# Interface mutations in a nanobody designed against coiled-coil domain-containing protein 25

The target is coiled-coil domain-containing protein 25, from a bilaterian animal, and the sequence used may represent a single domain. Its site comprises a strand (Phe3 to Ser7) and the loop that follows it, a helical surface bearing Asp69, His72, Leu73 and Ala76, and loops around Lys20, Ala47 and Asn77.

Target sequence: MVFYFTSNVVPSVYTIYMGKDKYENEDLIKYGWPEDIWFHVDKLSSAHVYLRLHKGQTVDDVPKEVLIDCAHLVKANSIQGCKMNNVNVVYTPWTNLKKTADMDVGQIGFHRQKDVFPFQR

Starting nanobody (VHH, 124 residues): EVQLVESGGGVVQPGRSLRLSCAASGFTFSDTIMHWVRQAPGKGLEWIGNILGETIIAYNPSLKSLVTISRDDSTNTLYLQMNSLRAEDTAIYYCAKEQPGAIGSGGPDALDYWGKGTLVTVSS

Backbone model:
């Protein structure tokens, strides 16, 4: 089942969730919420980590410390990435994720590449 | 070599609180997801929760109000605070480390090293 975490790094605690396997990740792509932000290790296999924003927030409103926690979690859940000193993590609103019928399990695209943001961890 | 050593167990009266510790060595503790799991007599393993760093925490929903997980990365120590203990909380309590990069394999197979456990007995 989906794992739910909290990030307590700021007083306004954030909810984070993550799929246990590639099939749960497929379900999370389908059933995410508009205020969710997706995190993934760039160019490497990793968990799909979602940050649930507070009402009225956009991706630009996320505290830097919360971005660091999300990047730490997704890096810890990447077989290759967890061994690197620095990894590139990407994040984008759930609404920017594109999944088409011709994609394999674990494949994901984006509606607008310019809305995919880098974070180095 | 990876070592996990639990301590702080013992006999406590119902309604009391108890803090368990897990001393870790042999791996990069601060980068490792750590878990608490318990096993009551004659029952299966029950997952309590996990933690990454000092701020990313998940709990078993049925235990969330009873427990607090914390860690101190400077001393490589994991903690479990238990409050308002009841007889059904009698169990062996284990700390375990998650295998790095275990994407989508968060079950028991993802926990590659376990401590020997510490017994908590809640009894009048």
């Amino acid at each position: 089942m989906v794992f739910y975490f909290t990030s307590n790094v700021v007083p306004s605690v954030y909810t984070i969730y993550m799929g246990k396997d590639k099939y749960e990740n497929e379900d999370l792509i389908k059933y995410g919420w508009p205020e969710d932000i997706w995190f993934h290790v760039d160019k490497l296999s990793s968990a799909h980590v979602y940050l649930r924003l507070h009402k009225g927030q956009t991706v630009d409103d996320v505290p830097k410390e919360v971005l660091i926690d999300c990047a730490h979690l997704v890096k810890a859940n990447s077989i290759q990435g967890c061994k690197m000193n620095n990894v590139n993590v990407v994040y984008t609103p759930w609404t920017n994720l594109k999944k088409t019928a011709d994609m394999d399990v674990g494949q994901i695209g984006f509606h607008r590449q310019k809305d995919v943001f880098p974070f180095q961890r | 070599e990876v070592q996990l050593v639990e301590s702080g167990g013992g006999v406590v009266q119902p309604g009391r609180s108890l803090r368990l510790s897990c001393a870790a060595s042999g791996f990069t503790f601060s980068d490792t997801i750590m878990h608490w799991v318990r096993q009551a007599p004659g029952k299966g393993l029950e997952w309590i929760g996990n933690i990454l760093g000092e701020t990313i925490i998940a709990y078993n929903p049925s235990l969330k109000s009873l427990v607090t997980i914390s860690r101190d990365d400077s001393t490589n120590t994991l903690y479990l605070q238990m409050n308002s203990l009841r007889a059904e909380d009698t169990a062996i309590y284990y700390c375990a480390k998650e295998q790095p990069g275990a994407i989508g394999s968060g079950g028991p197979d993802a926990l590659d090293y376990w401590g020997k456990g510490t017994l908590v007995t809640v009894s009048s």

Residues are numbered sequentially along each chain, without an antibody numbering scheme. Nothing here rests on measurement, as every structure and outcome is computed. Each variant is made from, and compared with, the best design so far, termed the reference.

In the starting model, the binder's CDR2 loop forms backbone hydrogen bonds with target Thr6 and Asn8 and rests against Phe5 and the helix. CDR3 reaches target Lys20, Ala47 and Ala76.

## CDR3 and the neighbouring CDR1

Pro100→Arg in CDR3 seems not to matter for predicted binding. The proline only grazes target Cys82, whereas the arginine lies against it and hydrogen-bonds to its backbone. Binder Ile103 also gains contact with target Ile79. The cost of ordering and desolvating a long, charged side chain may offset these gains, and proline is retained.

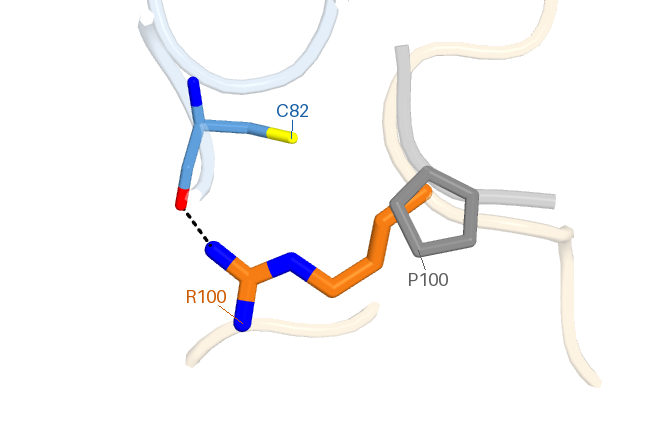
Pro100→Arg beside target Cys82, with the old side chain in gray, the new one in orange and the target in blue. Throughout, dashed lines are the polar contacts of just the one model drawn; the text goes by what most predictions agree on, which may be fewer bonds.

The Glu98→Arg variant is predicted to bind about as well as the reference. This CDR3 glutamate has marginal contact with target Asn77, and the arginine has no persistent partner on the target. Binder Ser30 and Asp31 gain hydrogen bonds to target His72 without evident benefit, so the reference is unchanged.

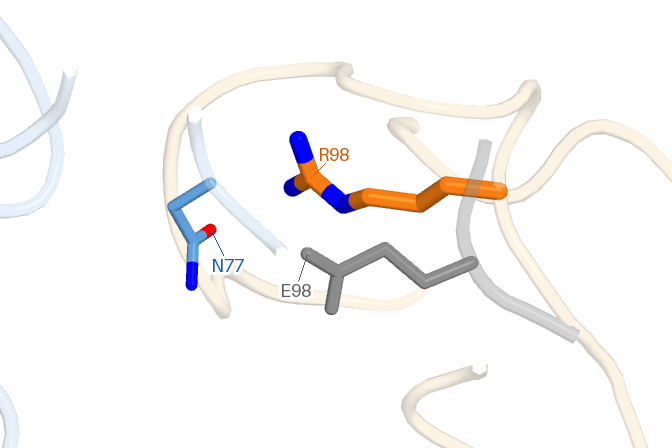
Glu98→Arg, shown with target Asn77.

After Glu98→Leu, computed affinity holds. Leucine likewise gives up the faint contact with target Asn77. Acidic, basic and nonpolar residues thus fare alike, suggesting that this side chain contributes little to the interface. The starting design remains the reference.

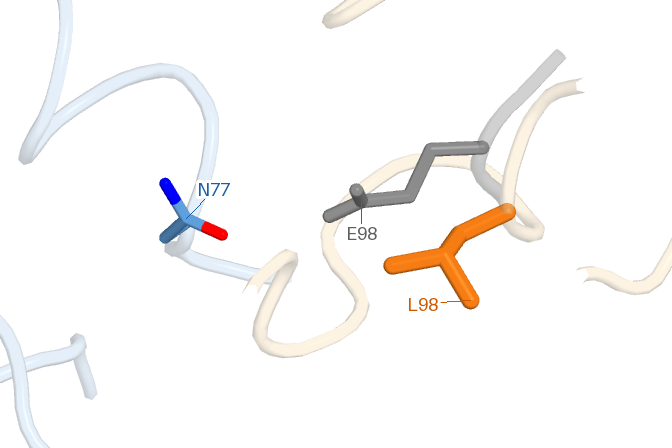
Glu98→Leu, shown with target Asn77.

The Asp31→Tyr/Ile103→Met variant is expected to associate with the target less readily than the reference. Beforehand, CDR1 Asp31 brushes target His72 and CDR3 Ile103 sits against target Ala47. The variant cannot be placed reliably on the target, so contacts do not explain the decline or assign it to either mutation. The pair is discarded.

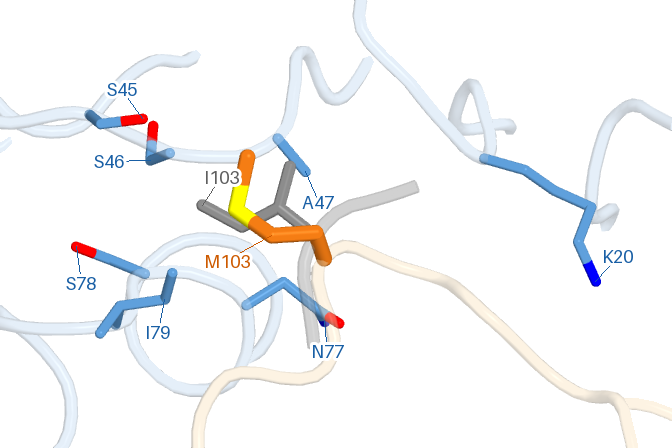
Ile103→Met among target residues including Ser46, Ala47, Asn77 and Ile79.

## The target strand around Phe5 and Thr6

Ile57→Thr/Ser105→Gly probably leaves the nanobody binding more tightly, according to the prediction. In CDR2, residue 57 keeps its backbone pairing with target Thr6, while a second hydrogen bond to Thr6 now comes from the threonine side chain instead of the backbone. In CDR3, residue 105 trades a glancing contact with target Lys20 for equally light ones with Phe3, Met18 and Asn77. Binder Ile56 loses its packing against target Leu73. The new hydroxyl may suit its polar neighbour, or glycine may relax the loop, but the two effects are not separated. This variant becomes the reference.

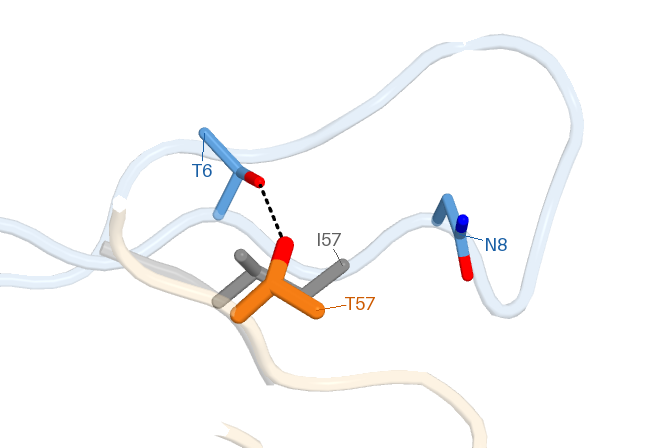
Ile57→Thr next to target Thr6 and Asn8.

With Ile33→Met in place, modelled binding is stronger than for the reference. The CDR1 isoleucine contacts target Ala76, whereas methionine reaches target Phe5. Its longer, unbranched chain and polarizable sulfur plausibly fit the aromatic ring well. Met33 is carried forward.

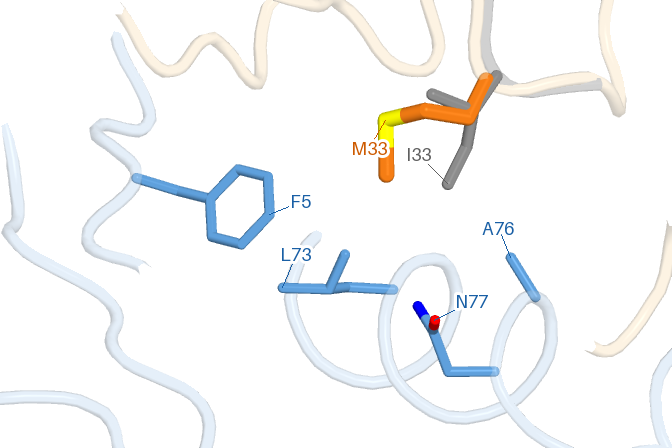
Ile33→Met with target Phe5, Leu73, Ala76 and Asn77.

Ala58→Val seems to hurt predicted binding severely. The CDR2 alanine lies directly against target Phe5, and the valine variant yields no dependable model of the complex. A reasonable inference is that two extra methyl groups do not fit so close to the backbone pairing at binder residue 57. Alanine stays.

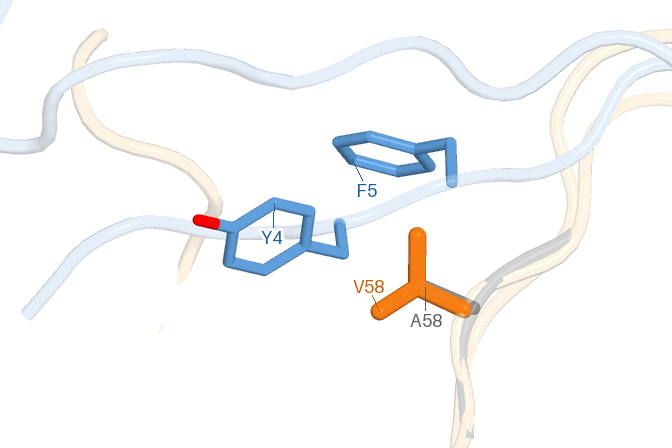
Ala58→Val, overlaid on the earlier design's pose, with target Tyr4 and Phe5.

## The flanks near His72 and Ala47, and adjoining CDR2 contacts

The Ser30→Glu/Asp31→Thr/Ile103→Tyr/Gly104→Trp variant is predicted to bind worse than the reference. Both CDR1 positions remain only just in contact with target His72. In CDR3, residue 103 shifts its packing from target Ala47 to Ser46. The tryptophan leans on target Lys20, where glycine only skims Phe3, Lys20 and Asn77. Two bulky rings and the loss of a flexible glycine may strain the loop, although no single mutation can be blamed. None is kept.

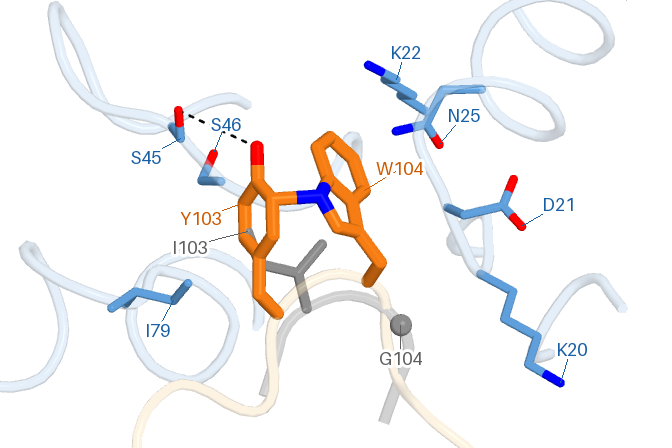
Ile103→Tyr/Gly104→Trp with target residues including Lys20, Asp21, Ser46 and Ile79.

As a result of Ser30→Lys/Glu98→Arg/Ile103→Met/Ala110→Ser, computed affinity increases. The contacts offer little explanation. Lys30 stays at the fringe of target His72, Arg98 loses the slight contact with target Asn77, and Met103 meets target Ala47 as isoleucine does. CDR3 residue 110 makes no lasting target contact in either form. Added positive charge or the flexibility of methionine might contribute, but Arg98 alone is neutral in the starting design, and Met103 also occurs in the unfavorable pair with Tyr31. All four mutations enter the reference together.

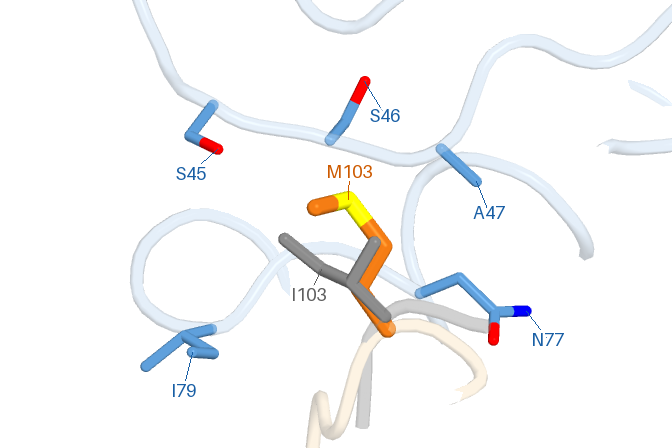
Ile103→Met with target Ser45, Ser46, Ala47, Asn77 and Ile79.

The Asp31→Leu/Ile56→Arg variant is expected to associate far less readily than the reference. Before mutation, binder Asp31 lightly touches target His72 and Ala76, while CDR2 Ile56 packs against target Phe5 and Asp69. No reliable binding geometry emerges afterwards. Placing a large, charged residue in the nonpolar cluster around Phe5 is a plausible cause, though Leu31 may share responsibility. The reference stands.

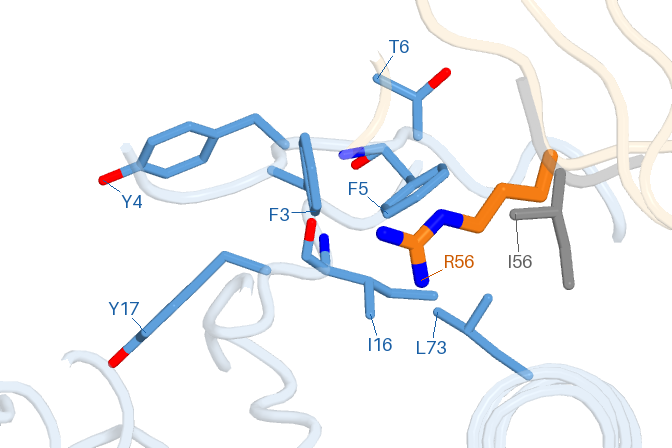
Ile56→Arg, overlaid on the earlier design's pose, with target residues including Phe3, Phe5, Thr6 and Leu73.

Lys30→Ser/Thr57→Ile/Met103→Ile/Gly105→Ser, which restores four starting residues, probably leaves the modelled nanobody bound less tightly. Residue 30 still grazes target His72. Ile57 keeps the backbone pairing with target Thr6 but makes its second bond through the backbone again. Ile103 adds target Ser46 and Asn77 to the Ala47 contact, and Ser105 rests on target Phe3, where glycine only brushes Lys20. More extensive packing therefore need not improve a design. Loss of the Thr57 hydroxyl may matter, but it is not isolated here, and the reversions are dropped.

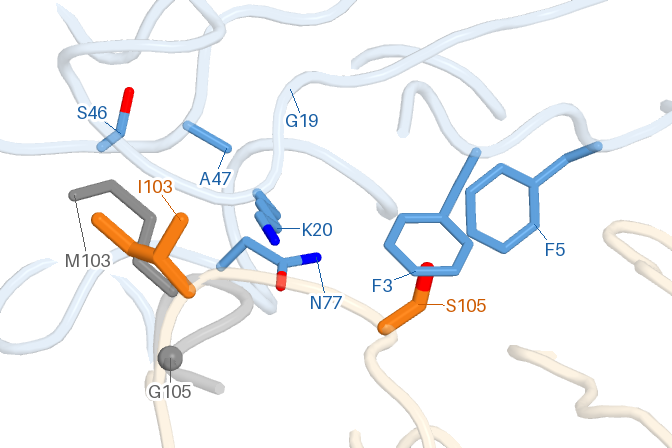
Met103→Ile/Gly105→Ser with target residues including Phe3, Lys20, Ser46, Ala47 and Asn77.

## The surface spanning strand and helix

With Asn50→Val in place, predicted binding is stronger than for the reference. The CDR2 asparagine scarcely reaches target Phe5, whereas valine packs against it, joining binder Met33, Ile56 and Ala58. Binder Gly101 also gains a backbone hydrogen bond with target Ser78. Replacing a polar amide with a compact hydrocarbon probably gives the ring a more suitable environment. This variant becomes the reference.

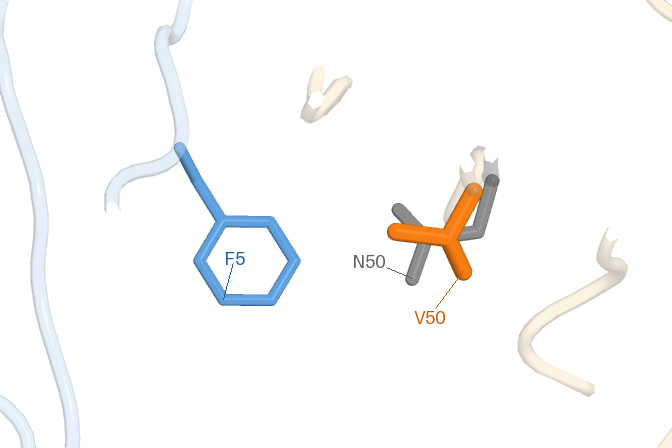
Asn50→Val beside target Phe5.

Glu54→Thr/Thr57→Tyr seems to make little difference to computed binding. CDR2 residue 54 remains in marginal contact with target Asn8. Tyr57 preserves the backbone pairing with target Thr6 and exchanges the side-chain hydrogen bond for packing against Thr6 and Asn8, while binder Thr55 ceases to pack against Asn8. These changes may cancel, which suggests that threonine is not the only workable residue at 57. The pair is not adopted.

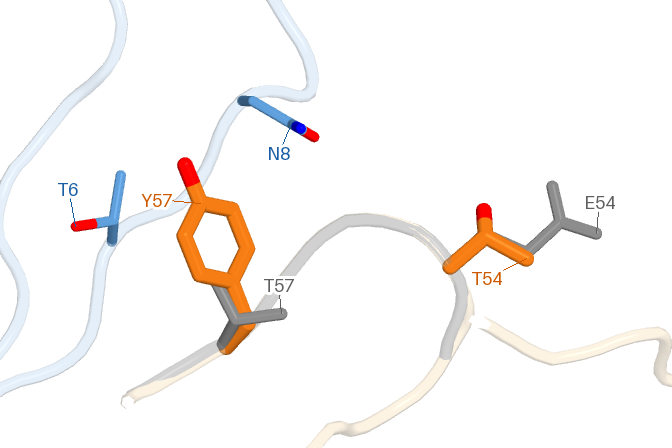
Glu54→Thr/Thr57→Tyr with target Thr6 and Asn8.

The Met33→Ile variant is predicted to bind far worse than the reference. Methionine now spans target Phe5 and Leu73, while isoleucine packs only against Ala76. Binder Asp31 loses a hydrogen bond to target His72, and the backbone bond of binder Gly101 moves from target Ser78 back to Ala76. Together with the earlier forward mutation, this suggests that the reach of methionine helps seat the neighbouring loops. Met33 is retained.

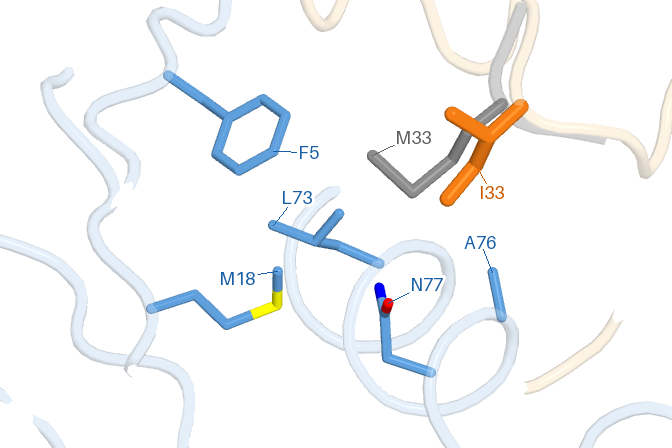
Met33→Ile with target Phe5, Met18, Leu73, Ala76 and Asn77.

As a result of Leu52→Tyr, modelled affinity decreases. Both CDR2 side chains lie against target His72, Leu73 and Ala76. With tyrosine, binder His35 gains contact with target Phe3, but binder Asp31 loses its hydrogen bond to target His72. The larger, more rigid ring may fit the helix less well and disturb CDR1. Leucine is kept.

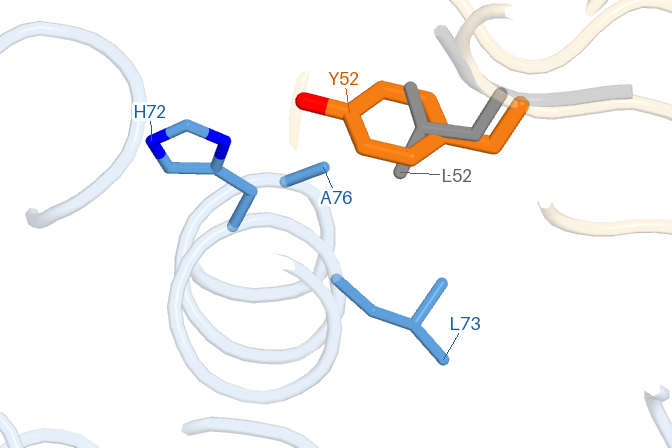
Leu52→Tyr against target His72, Leu73 and Ala76.

## The complete interface

The best design is the reference established by Asn50→Val. It carries Ser30→Lys/Ile33→Met/Asn50→Val/Ile57→Thr/Glu98→Arg/Ile103→Met/Ser105→Gly/Ala110→Ser. Its interface is modelled with confidence, and it is predicted to bind far better than the starting nanobody.

Final sequence: EVQLVESGGGVVQPGRSLRLSCAASGFTFKDTMMHWVRQAPGKGLEWIGVILGETITAYNPSLKSLVTISRDDSTNTLYLQMNSLRAEDTAIYYCAKRQPGAMGGGGPDSLDYWGKGTLVTVSS

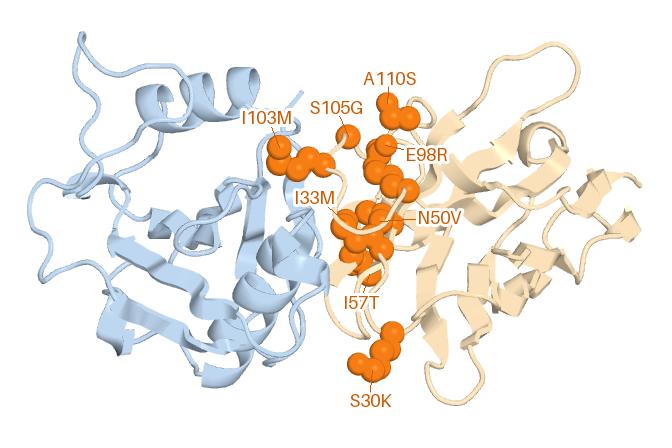
The final complex, with the target in pale blue, the binder in pale orange and side chains that differ from the start as orange spheres.

The predictions chiefly favor closely fitted nonpolar side chains around target Phe5 and the adjacent helix. Single mutations support a long, flexible methionine at binder position 33, a compact valine at 50, leucine at 52 and a small alanine at 58. Ile56 completes this cluster.

Polar contacts border the cluster in the favored model. Binder Thr55 and Thr57 pair through their backbones with target Asn8 and Thr6, and Gly101 does so with target Ser78. The side chains of binder Asp31, Thr55 and Thr57 hydrogen-bond to target His72, Asp69 and Thr6, respectively. Binder Met103 covers target Asp21, Ala47 and Asn77, although it and Thr57 are supported only by combined mutations.

The predictions argue against β-branched replacements at 33 (isoleucine) and 58 (valine), and against tyrosine at 52. Less certainly, they disfavor arginine at 56, paired aromatic residues at 103 and 104, and replacement of Asp31, each of which is tested only alongside other changes.